Tuning an antibody against a Thalassospira marina HTH-like domain

The starting design is an antibody Fv whose heavy chain makes most of the contact with its target, an HTH-like domain-containing protein from Thalassospira marina. Structures here are modelled, so every binding effect is a prediction, not a measurement.

Target: MNERDLVNVLNEMYEGAASGEAAVMVHLFGIKYANQIKAADTSPSRLAKLSNVPDSYGVEINKGVNLSKFVSVK

Starting design: VH: EVHLVESGGGLVQPGRSLRLSCAASGFTFSTKEMHWVRQAPGKGLEWVSDINSGGYFIGYADSVKGRFTVSRDNAKNSLYLQMNSLRGEDTAIYYCAKLKTIPEPPPIKYLDVWGQGTTVTVSS VL: DIQMTQSPILLSASVGDRVTITCRASQSIGSHLNWYQQRTNGSPRLLIYAASNLYSGVPSRFSGSGSGTDFTLTINSLQPDDEADYYCQQTYTNSPFTFGAGTRLEIK

Computed backbone of the complex, before any changes:
């Protein structure tokens, strides 16, 4: 899964979020795709810049990646 | 309602240029990857080009590389195809299409909405 | 590039028949295979995505199967409206997405 695919998925999850759940969906992206983000030549900061999420949401992606050690998406 | 409408086709001589437009409505255009697909008379579908939501990732079929340029204006909900140095083999109906991405690892992708097409005829 | 080989090129069948159309990829594409229908003078429309998933609004007489390199579109109880060209498409690669050459289905 490359950087382009990760950006497309991030945009879909962000746009599909219910009202008040935008940051939640970005956290879930980081949890669900943590291994793919680590394996790709990219970063949470770069993924946010290449996508339609606010640039500051690179922090929210990174929180999801860190949470992936402890939780999984149902 | 989701709609894609192509325009800008016509009859042109070889070596000339045309610019195709695709107007989008009924969905958030700025978050969607867009594709150009063409169909020569009596032939099958041929992928031509794609451009991702932000314009950072662009692809072309080998047959059009160096001659065609895809672009988008997200503020105008519009996709474009600049076609230079046109040849007889570029004669086709040109469709724009929207990519749907389902968030799975790996993601599931399909072209869920197509325009009606615009006809380009390149003839001496 | 991944090549997609469809067969048959032309298929003739009667209303009520069960027909199958096959698509073979030049390398494994997992389940990243879509089927499109195009009626005369119409735009393509999605029937099946990810090898076997029926797209919303598509009649249940359409079904897809396969993985890896060999894929099948099946139409049960053929209807007059099913007269069309059918295309497979791989989406395993991002650029290019590759279409098969198509199968023309004619109703007797």
């Amino acid at each position: 899964m490359n950087e382009r695919d990760l950006v497309n998925v991030l945009n879909e999850m962000y746009e599909g979020a219910a009202s008040g759940e935008a940051a939640v969906m970005v956290h879930l992206f980081g949890i669900k795709y943590a291994n793919q983000i680590k394996a790709a030549d990219t970063s949470p900061s770069r993924l946010a810049k290449l996508s339609n999420v606010p640039d500051s949401y690179g922090v929210e992606i990174n929180k999801g990646v860190n949470l992936s050690k402890f939780v999984s998406v149902k | 309602e989701v709609h894609l409408v192509e325009s800008g086709g016509g009859l042109v001589q070889p070596g000339r240029s045309l610019r195709l437009s695709c107007a989008a409505s009924g969905f958030t255009f700025s978050t969607k990857e867009m594709h150009w697909v063409r169909q020569a008379p009596g032939k099958g579908l041929e992928w031509v080009s794609d451009i991702n939501s932000g314009g950072y990732f662009i692809g072309y079929a080998d047959s059009v590389k160096g001659r065609f340029t895809v672009s988008r204006d997200n503020a105008k909900n519009s996709l474009y195809l600049q076609m230079n140095s046109l040849r007889g083999e570029d004669t086709a109906i040109y469709y724009c299409a929207k990519l749907k991405t389902i968030p799975e690892p790996p993601p599931i992708k399909y072209l869920d909405v197509w325009g009606q097409g615009t006809t380009v005829t390149v003839s001496s | 590039d991944i090549q997609m080989t469809q067969s048959p090129i032309l298929l003739s069948a009667s209303v009520g028949d069960r027909v199958t159309i096959t698509c073979r990829a030049s390398q494994s594409i997992g389940s990243h295979l879509n089927w499109y229908q195009q009626r005369t003078n119409g735009s393509p429309r999605l029937l099946i995505y990810a090898a076997s998933n029926l797209y919303s609004g598509v009649p249940s007489r359409f079904s897809g199967s396969g993985s890896g390199t060999d894929f099948t579109l099946t139409i049960n109880s053929l209807q007059p409206d099913d007269e069309a060209d059918y295309y497979c498409q791989q989406t395993y690669t991002n650029s290019p997405f590759t279409f098969g050459a198509g199968t023309r289905l004619e109703i007797k």

Residues are numbered sequentially along each chain. Heavy CDR-H1 meets target Asn8, Glu15 and Asn52, while CDR-H2 lies against Glu3, Asn11 and Leu50. Both loops form salt bridges with Arg4. The proline-rich CDR-H3 stretches from target Met1 and Asp5 across to Tyr33, and light CDR-L3 touches Arg4 and Asp5. Each design is compared with the template, the best design so far.

Design 1. Is complex formation favoured or disfavoured by heavy Lys32Asp with heavy Phe57Trp? Prediction: disfavoured. In CDR-H1, the lysine's salt bridge to target Glu15 gives way to an acid near Glu12, and neighbouring hydrogen bonds to Glu15 disappear. In CDR-H2, tryptophan extends the packing to target Val7 and Leu50. Repulsion is plausible, but neither mutation is tested alone.

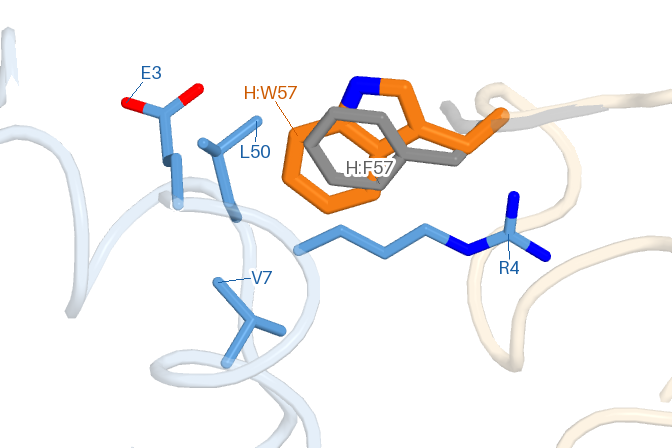
Heavy Phe57Trp beside target Glu3, Arg4, Val7 and Leu50, with the old side chain gray, the new one orange and target residues blue. Dashes in these pictures mark polar contacts in a single prediction; the text goes by what most predictions agree on, which may be fewer bonds.

Design 2. If we make heavy Thr31Ala, do we lose affinity? Prediction: no, affinity is kept. Alanine packs against target Glu15 where threonine hydrogen-bonded to it, and heavy Thr28 and Lys32 also lose their polar links to Glu15. These bonds appear dispensable.

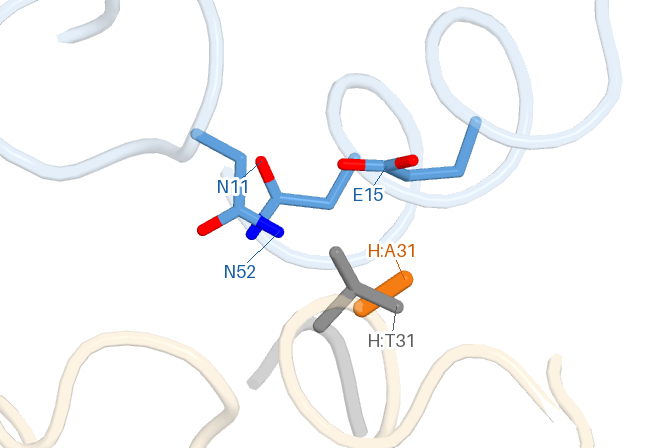
Heavy Thr31Ala with target Asn11, Glu15 and Asn52.

Design 3. Does heavy Thr101Val make the association less stable? Prediction: no, it becomes more stable. Both residues pack on target Asn8, and heavy Pro103 now also touches Glu12. Swapping a hydroxyl for a methyl may suit this CDR-H3 spot, where threonine made no hydrogen bond to the target. Val101 joins the template.

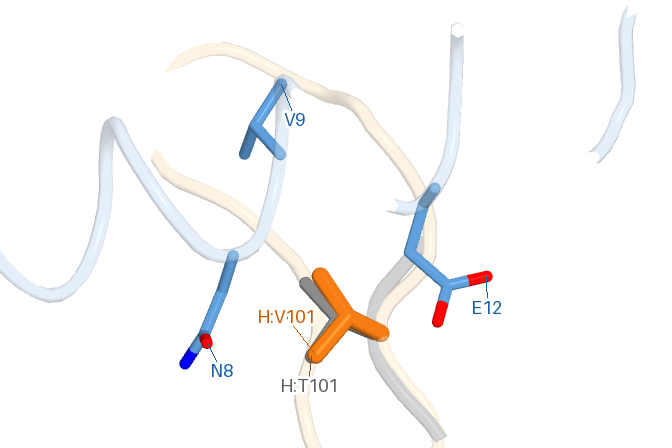
Heavy Thr101Val with target Asn8, Val9 and Glu12.

Design 4. Does heavy Phe57Arg favour or disfavour the complex? Prediction: it disfavours it. In the current template, phenylalanine covers target Glu3, Arg4, Val7 and Leu50. Arginine forms a salt bridge with Glu3 but leaves the hydrophobic pair and approaches Arg46, whose like charge probably counts against it.

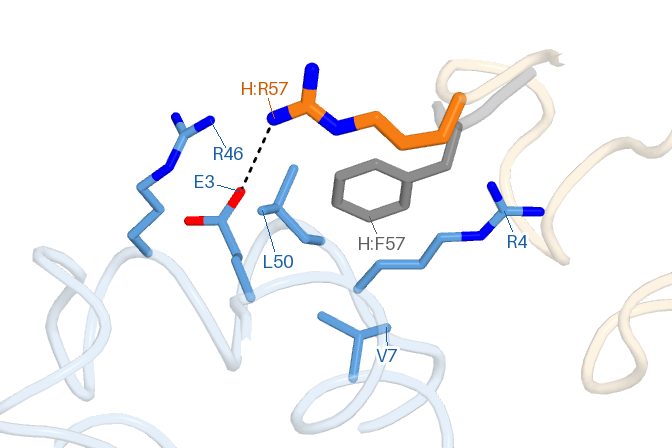
Heavy Phe57Arg with target Glu3, Arg4, Val7, Arg46 and Leu50.

Design 5. Do we lose affinity with light Asn94Asp? Prediction: no, it holds. This CDR-L3 residue keeps its packing on target Arg4 and trades a hydrogen bond to Asp5 for one to Asn2. Even the new acid's closeness to Asp5 seems tolerated.

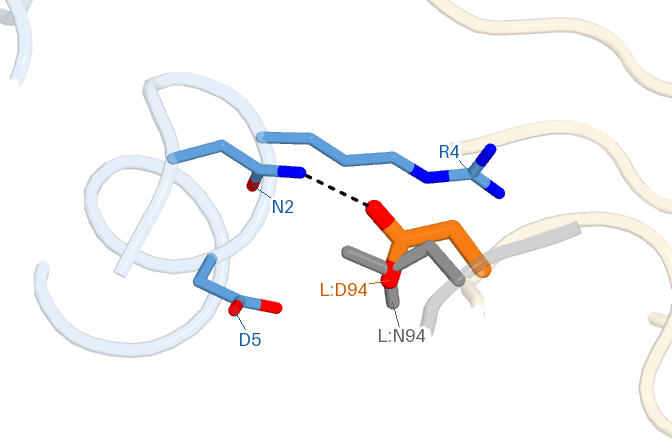
Light Asn94Asp with target Asn2, Arg4 and Asp5.

Design 6. Is the association less stable with heavy Glu104Ile? Prediction: yes, stability falls. The CDR-H3 backbone still hydrogen-bonds to target Tyr33, but isolaucine cannot replace the template's salt bridge to target Lys32, which is the likely cost.

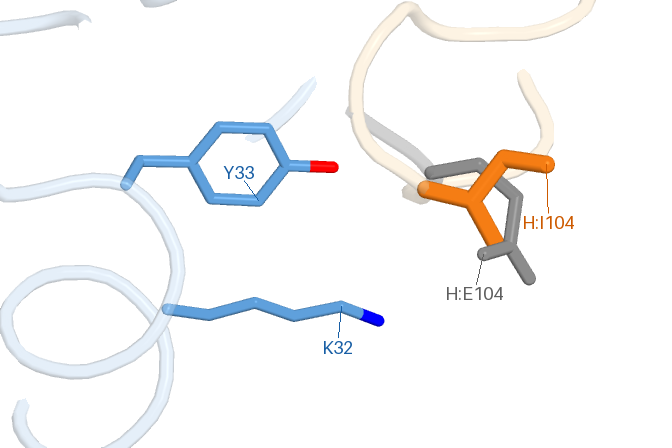
Heavy Glu104Ile with target Lys32 and Tyr33.

Design 7. Is complex formation favoured or disfavoured by heavy Phe57Tyr with heavy Glu104Leu? Prediction: neither; it is about unchanged. Tyrosine gains a hydrogen bond to target Glu3 while leaving Val7 and Leu50, and leucine forfeits the salt bridge to target Lys32. A gain and a loss may be cancelling. The template stays.

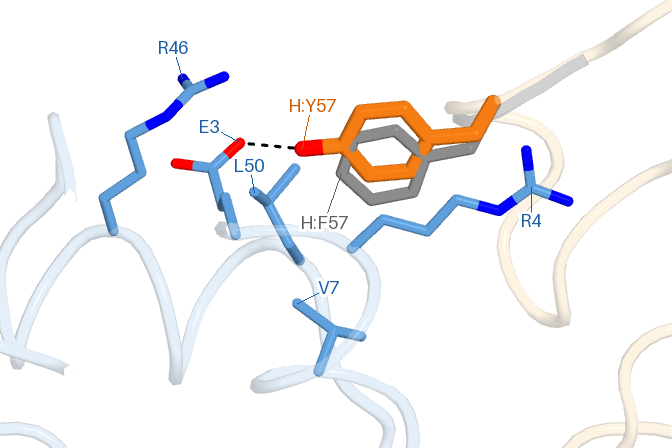
Heavy Phe57Tyr with target Glu3, Arg4, Val7, Arg46 and Leu50.

Design 8. If we make heavy Glu33Tyr, do we lose affinity? Prediction: yes, it falls sharply. This CDR-H1 glutamate forms a salt bridge with target Arg4 and a hydrogen bond with Asn8. With a bulky neutral ring there, the model cannot place the antibody reliably, so the new contacts are unknown.

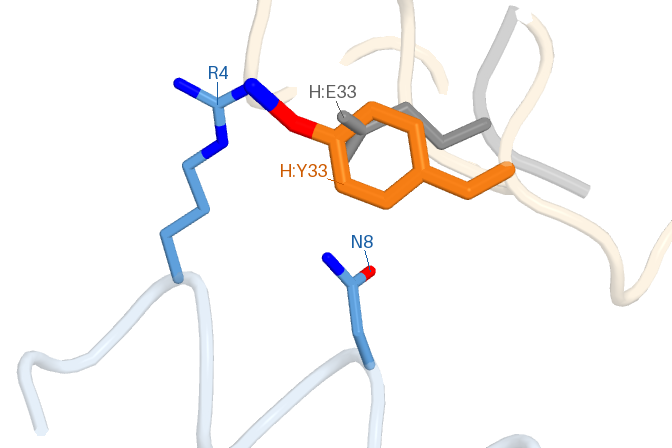
Heavy Glu33Tyr with target Arg4 and Asn8.

Design 9. Does heavy Pro103Ile destabilise the association? Prediction: yes, it becomes less stable. Isoleucine keeps the packing on target Val9, Glu12 and Met13, but the backbone hydrogen bond to target Lys32 goes, as does heavy Glu33's bond to Asn8. Proline's rigid ring may hold CDR-H3 in shape.

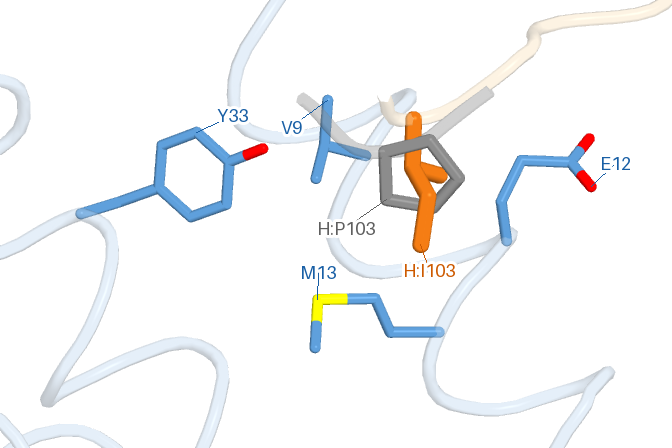
Heavy Pro103Ile with target Val9, Glu12, Met13 and Tyr33.

Design 10. Does light Asn94Lys favour or disfavour the complex? Prediction: neither. Lysine gives up asparagine's contacts with target Arg4 and Asp5 and only grazes Asn2. Since either charge is tolerated, this side chain probably contributes little.

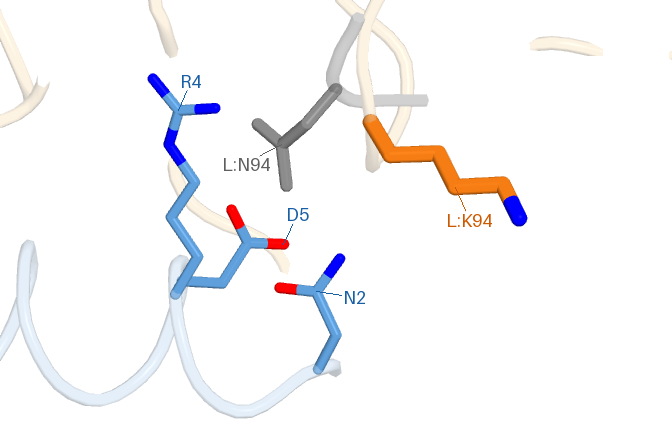
Light Asn94Lys with target Asn2, Arg4 and Asp5.

Design 11. Does heavy Ser53Lys cost us affinity? Prediction: yes, a great deal. The small CDR-H2 serine hydrogen-bonds to target Asn11. Lysine yields no trustworthy model of the complex, so the idea that a long, charged side chain cannot fit remains a guess.

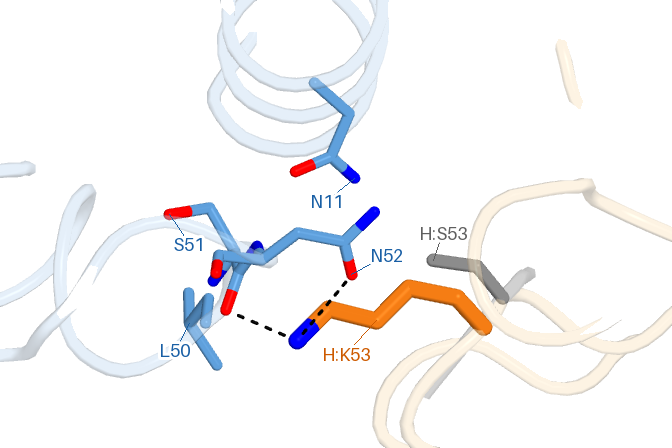
Heavy Ser53Lys with target Asn11, Leu50, Ser51 and Asn52.

Design 12. Do heavy Lys100Tyr and light Ser95Arg together make the association less stable? Prediction: yes, stability drops. CDR-H3 loses a salt bridge to target Glu12, and CDR-L3 a hydrogen bond to Arg4. Neither newcomer finds a lasting partner, and the blame cannot be divided between them.

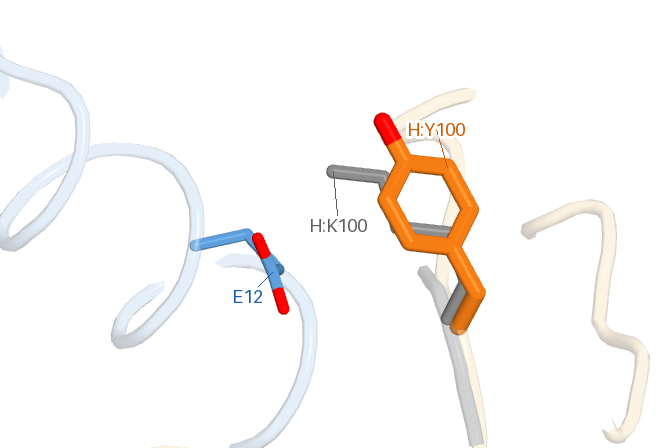
Heavy Lys100Tyr with target Glu12.

Design 13. Is complex formation favoured or disfavoured by heavy Ser30Pro? Prediction: neither; formation is unaffected. Serine only brushes target Asn52 in the template, and the proline variant reaches it through a backbone hydrogen bond. The side chain seems to matter little at this edge of CDR-H1.

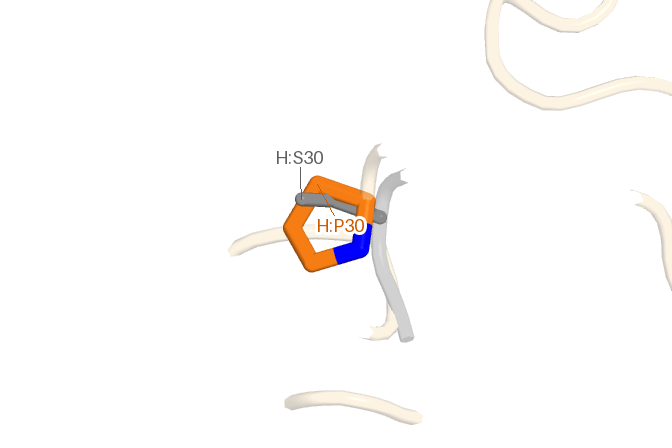
Heavy Ser30Pro, with no target residue near enough to be drawn.

Design 14. If we make heavy Glu33Leu, do we lose affinity? Prediction: yes, it falls steeply. Leucine rests against target Asn8 but can neither hydrogen-bond to it nor pair with Arg4, and contacts slip in all the heavy loops. Taken with the tyrosine result, this suggests the carboxylate itself is needed.

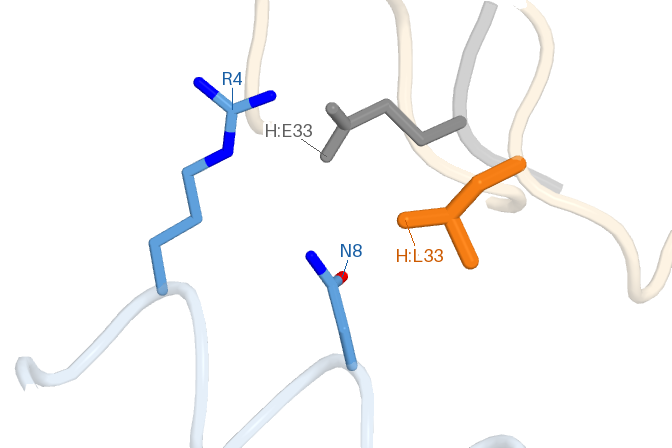
Heavy Glu33Leu with target Arg4 and Asn8.

Design 15. Does heavy Asp50Tyr make the association less stable? Prediction: no, it becomes more stable. In CDR-H2, a salt bridge to target Arg4 becomes packing against it, and light Asn94 gains a backbone hydrogen bond to that arginine. With heavy Glu33 already supplying a countercharge, an aromatic face may serve Arg4 better than another acid. Tyr50 joins the template.

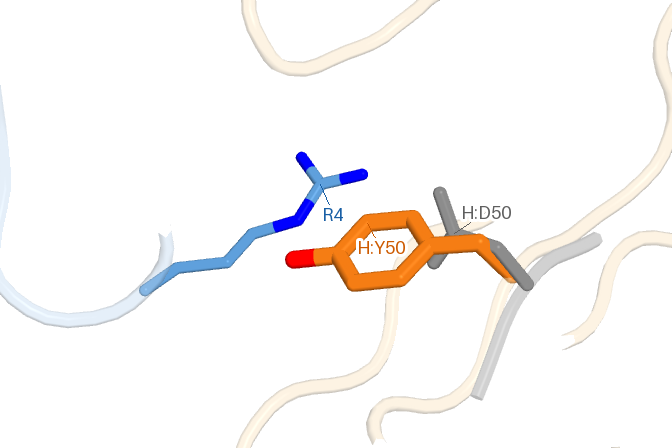
Heavy Asp50Tyr with target Arg4.

Design 16. Do heavy Thr31Ala and heavy Ser53Asn together favour or disfavour the complex? Prediction: they favour it. Alanine packs on target Glu15 and Asn52, giving up the hydrogen bond to Glu15. Asparagine keeps serine's bond to Asn11 but drops one to Asn52, while heavy Lys32 switches from Glu15 to Glu12. These contacts do not clearly explain the gain. Alanine was neutral on an earlier template, but asparagine is untested alone. Both carry forward.

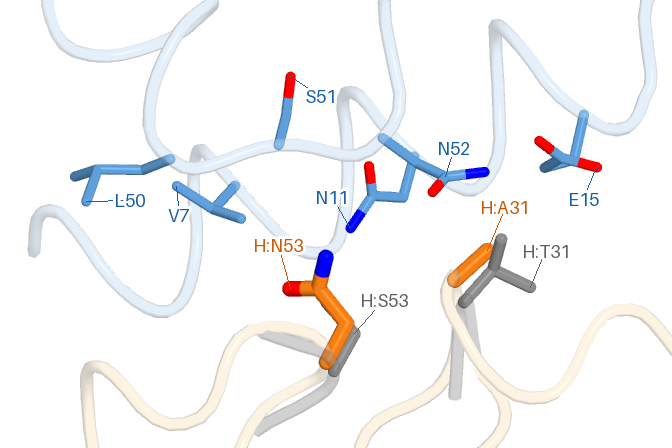
Heavy Thr31Ala and Ser53Asn with target Val7, Asn11, Glu15, Leu50, Ser51 and Asn52.

Design 17. If we make the reversion heavy Tyr50Asp, do we lose affinity? Prediction: yes, affinity falls. The salt bridge to target Arg4 returns in place of the ring's packing, again suggesting that an aromatic suits this position better. Tyr50 stays.

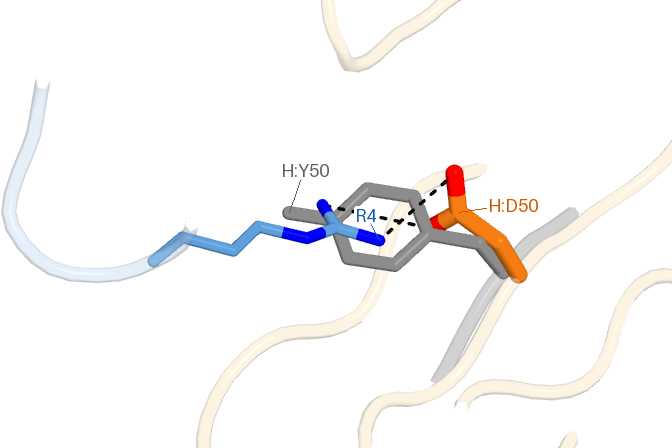
Heavy Tyr50Asp with target Arg4.

Design 18. Does heavy Phe57Tyr alone make the association less stable? Prediction: no, it becomes more stable. The ring leaves target Leu50 but stays on Glu3 and Arg4, and its hydroxyl can now hydrogen-bond to Glu3. Heavy Asn53 shifts from target Asn11 to the Leu50 backbone, while heavy Ala31 picks up Asn11. This fits the cancellation suspected in design 7, though the template differs. Tyr57 is kept.

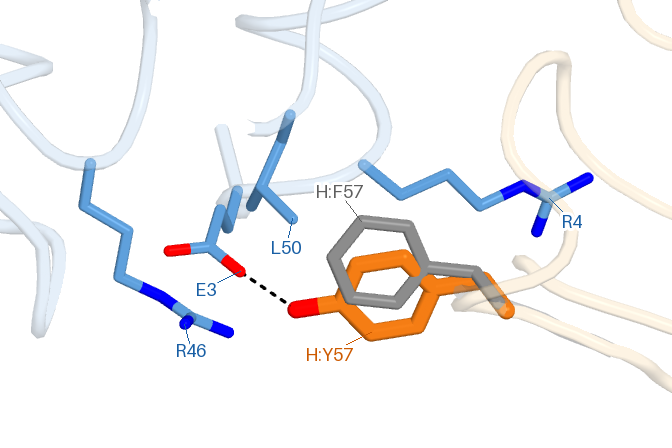
Heavy Phe57Tyr with target Glu3, Arg4, Arg46 and Leu50.

Design 18 is the best overall, carrying heavy Thr31Ala, Asp50Tyr, Ser53Asn, Phe57Tyr and Thr101Val. It is predicted to bind far better than the start, with a confidently modelled interface.

Final design: VH: EVHLVESGGGLVQPGRSLRLSCAASGFTFSAKEMHWVRQAPGKGLEWVSYINNGGYYIGYADSVKGRFTVSRDNAKNSLYLQMNSLRGEDTAIYYCAKLKVIPEPPPIKYLDVWGQGTTVTVSS VL: DIQMTQSPILLSASVGDRVTITCRASQSIGSHLNWYQQRTNGSPRLLIYAASNLYSGVPSRFSGSGSGTDFTLTINSLQPDDEADYYCQQTYTNSPFTFGAGTRLEIK

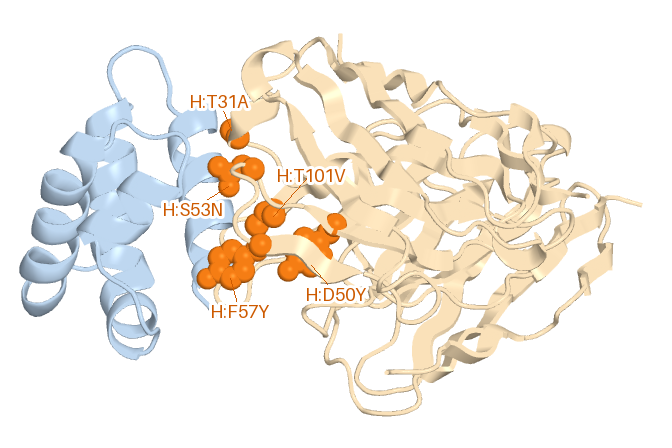
The final complex, with the target pale blue, the binder pale orange and side chains that differ from the start as orange spheres.

What does this target want? The predictions favour surrounding target Arg4 with an acid at heavy 33 and tyrosines at heavy 50 and 57, the latter also bonding to Glu3. In CDR-H3, they favour valine at 101 against target Asn8, proline at 103 over Val9 and Met13, and glutamate at 104 near target Lys32 and Tyr33. Heavy 53 appears to suit a compact polar residue. The lysines at heavy 32 and 100, facing target Glu12, look worth keeping, though each was changed only alongside another mutation. Heavy 30, heavy 31 and light 94 are more forgiving.

The predictions argue most strongly against replacing heavy Glu33 with a hydrophobic or aromatic residue, or putting lysine at heavy 53. They also disfavour arginine at heavy 57, close to target Arg46, and isoleucine at heavy 103 or 104.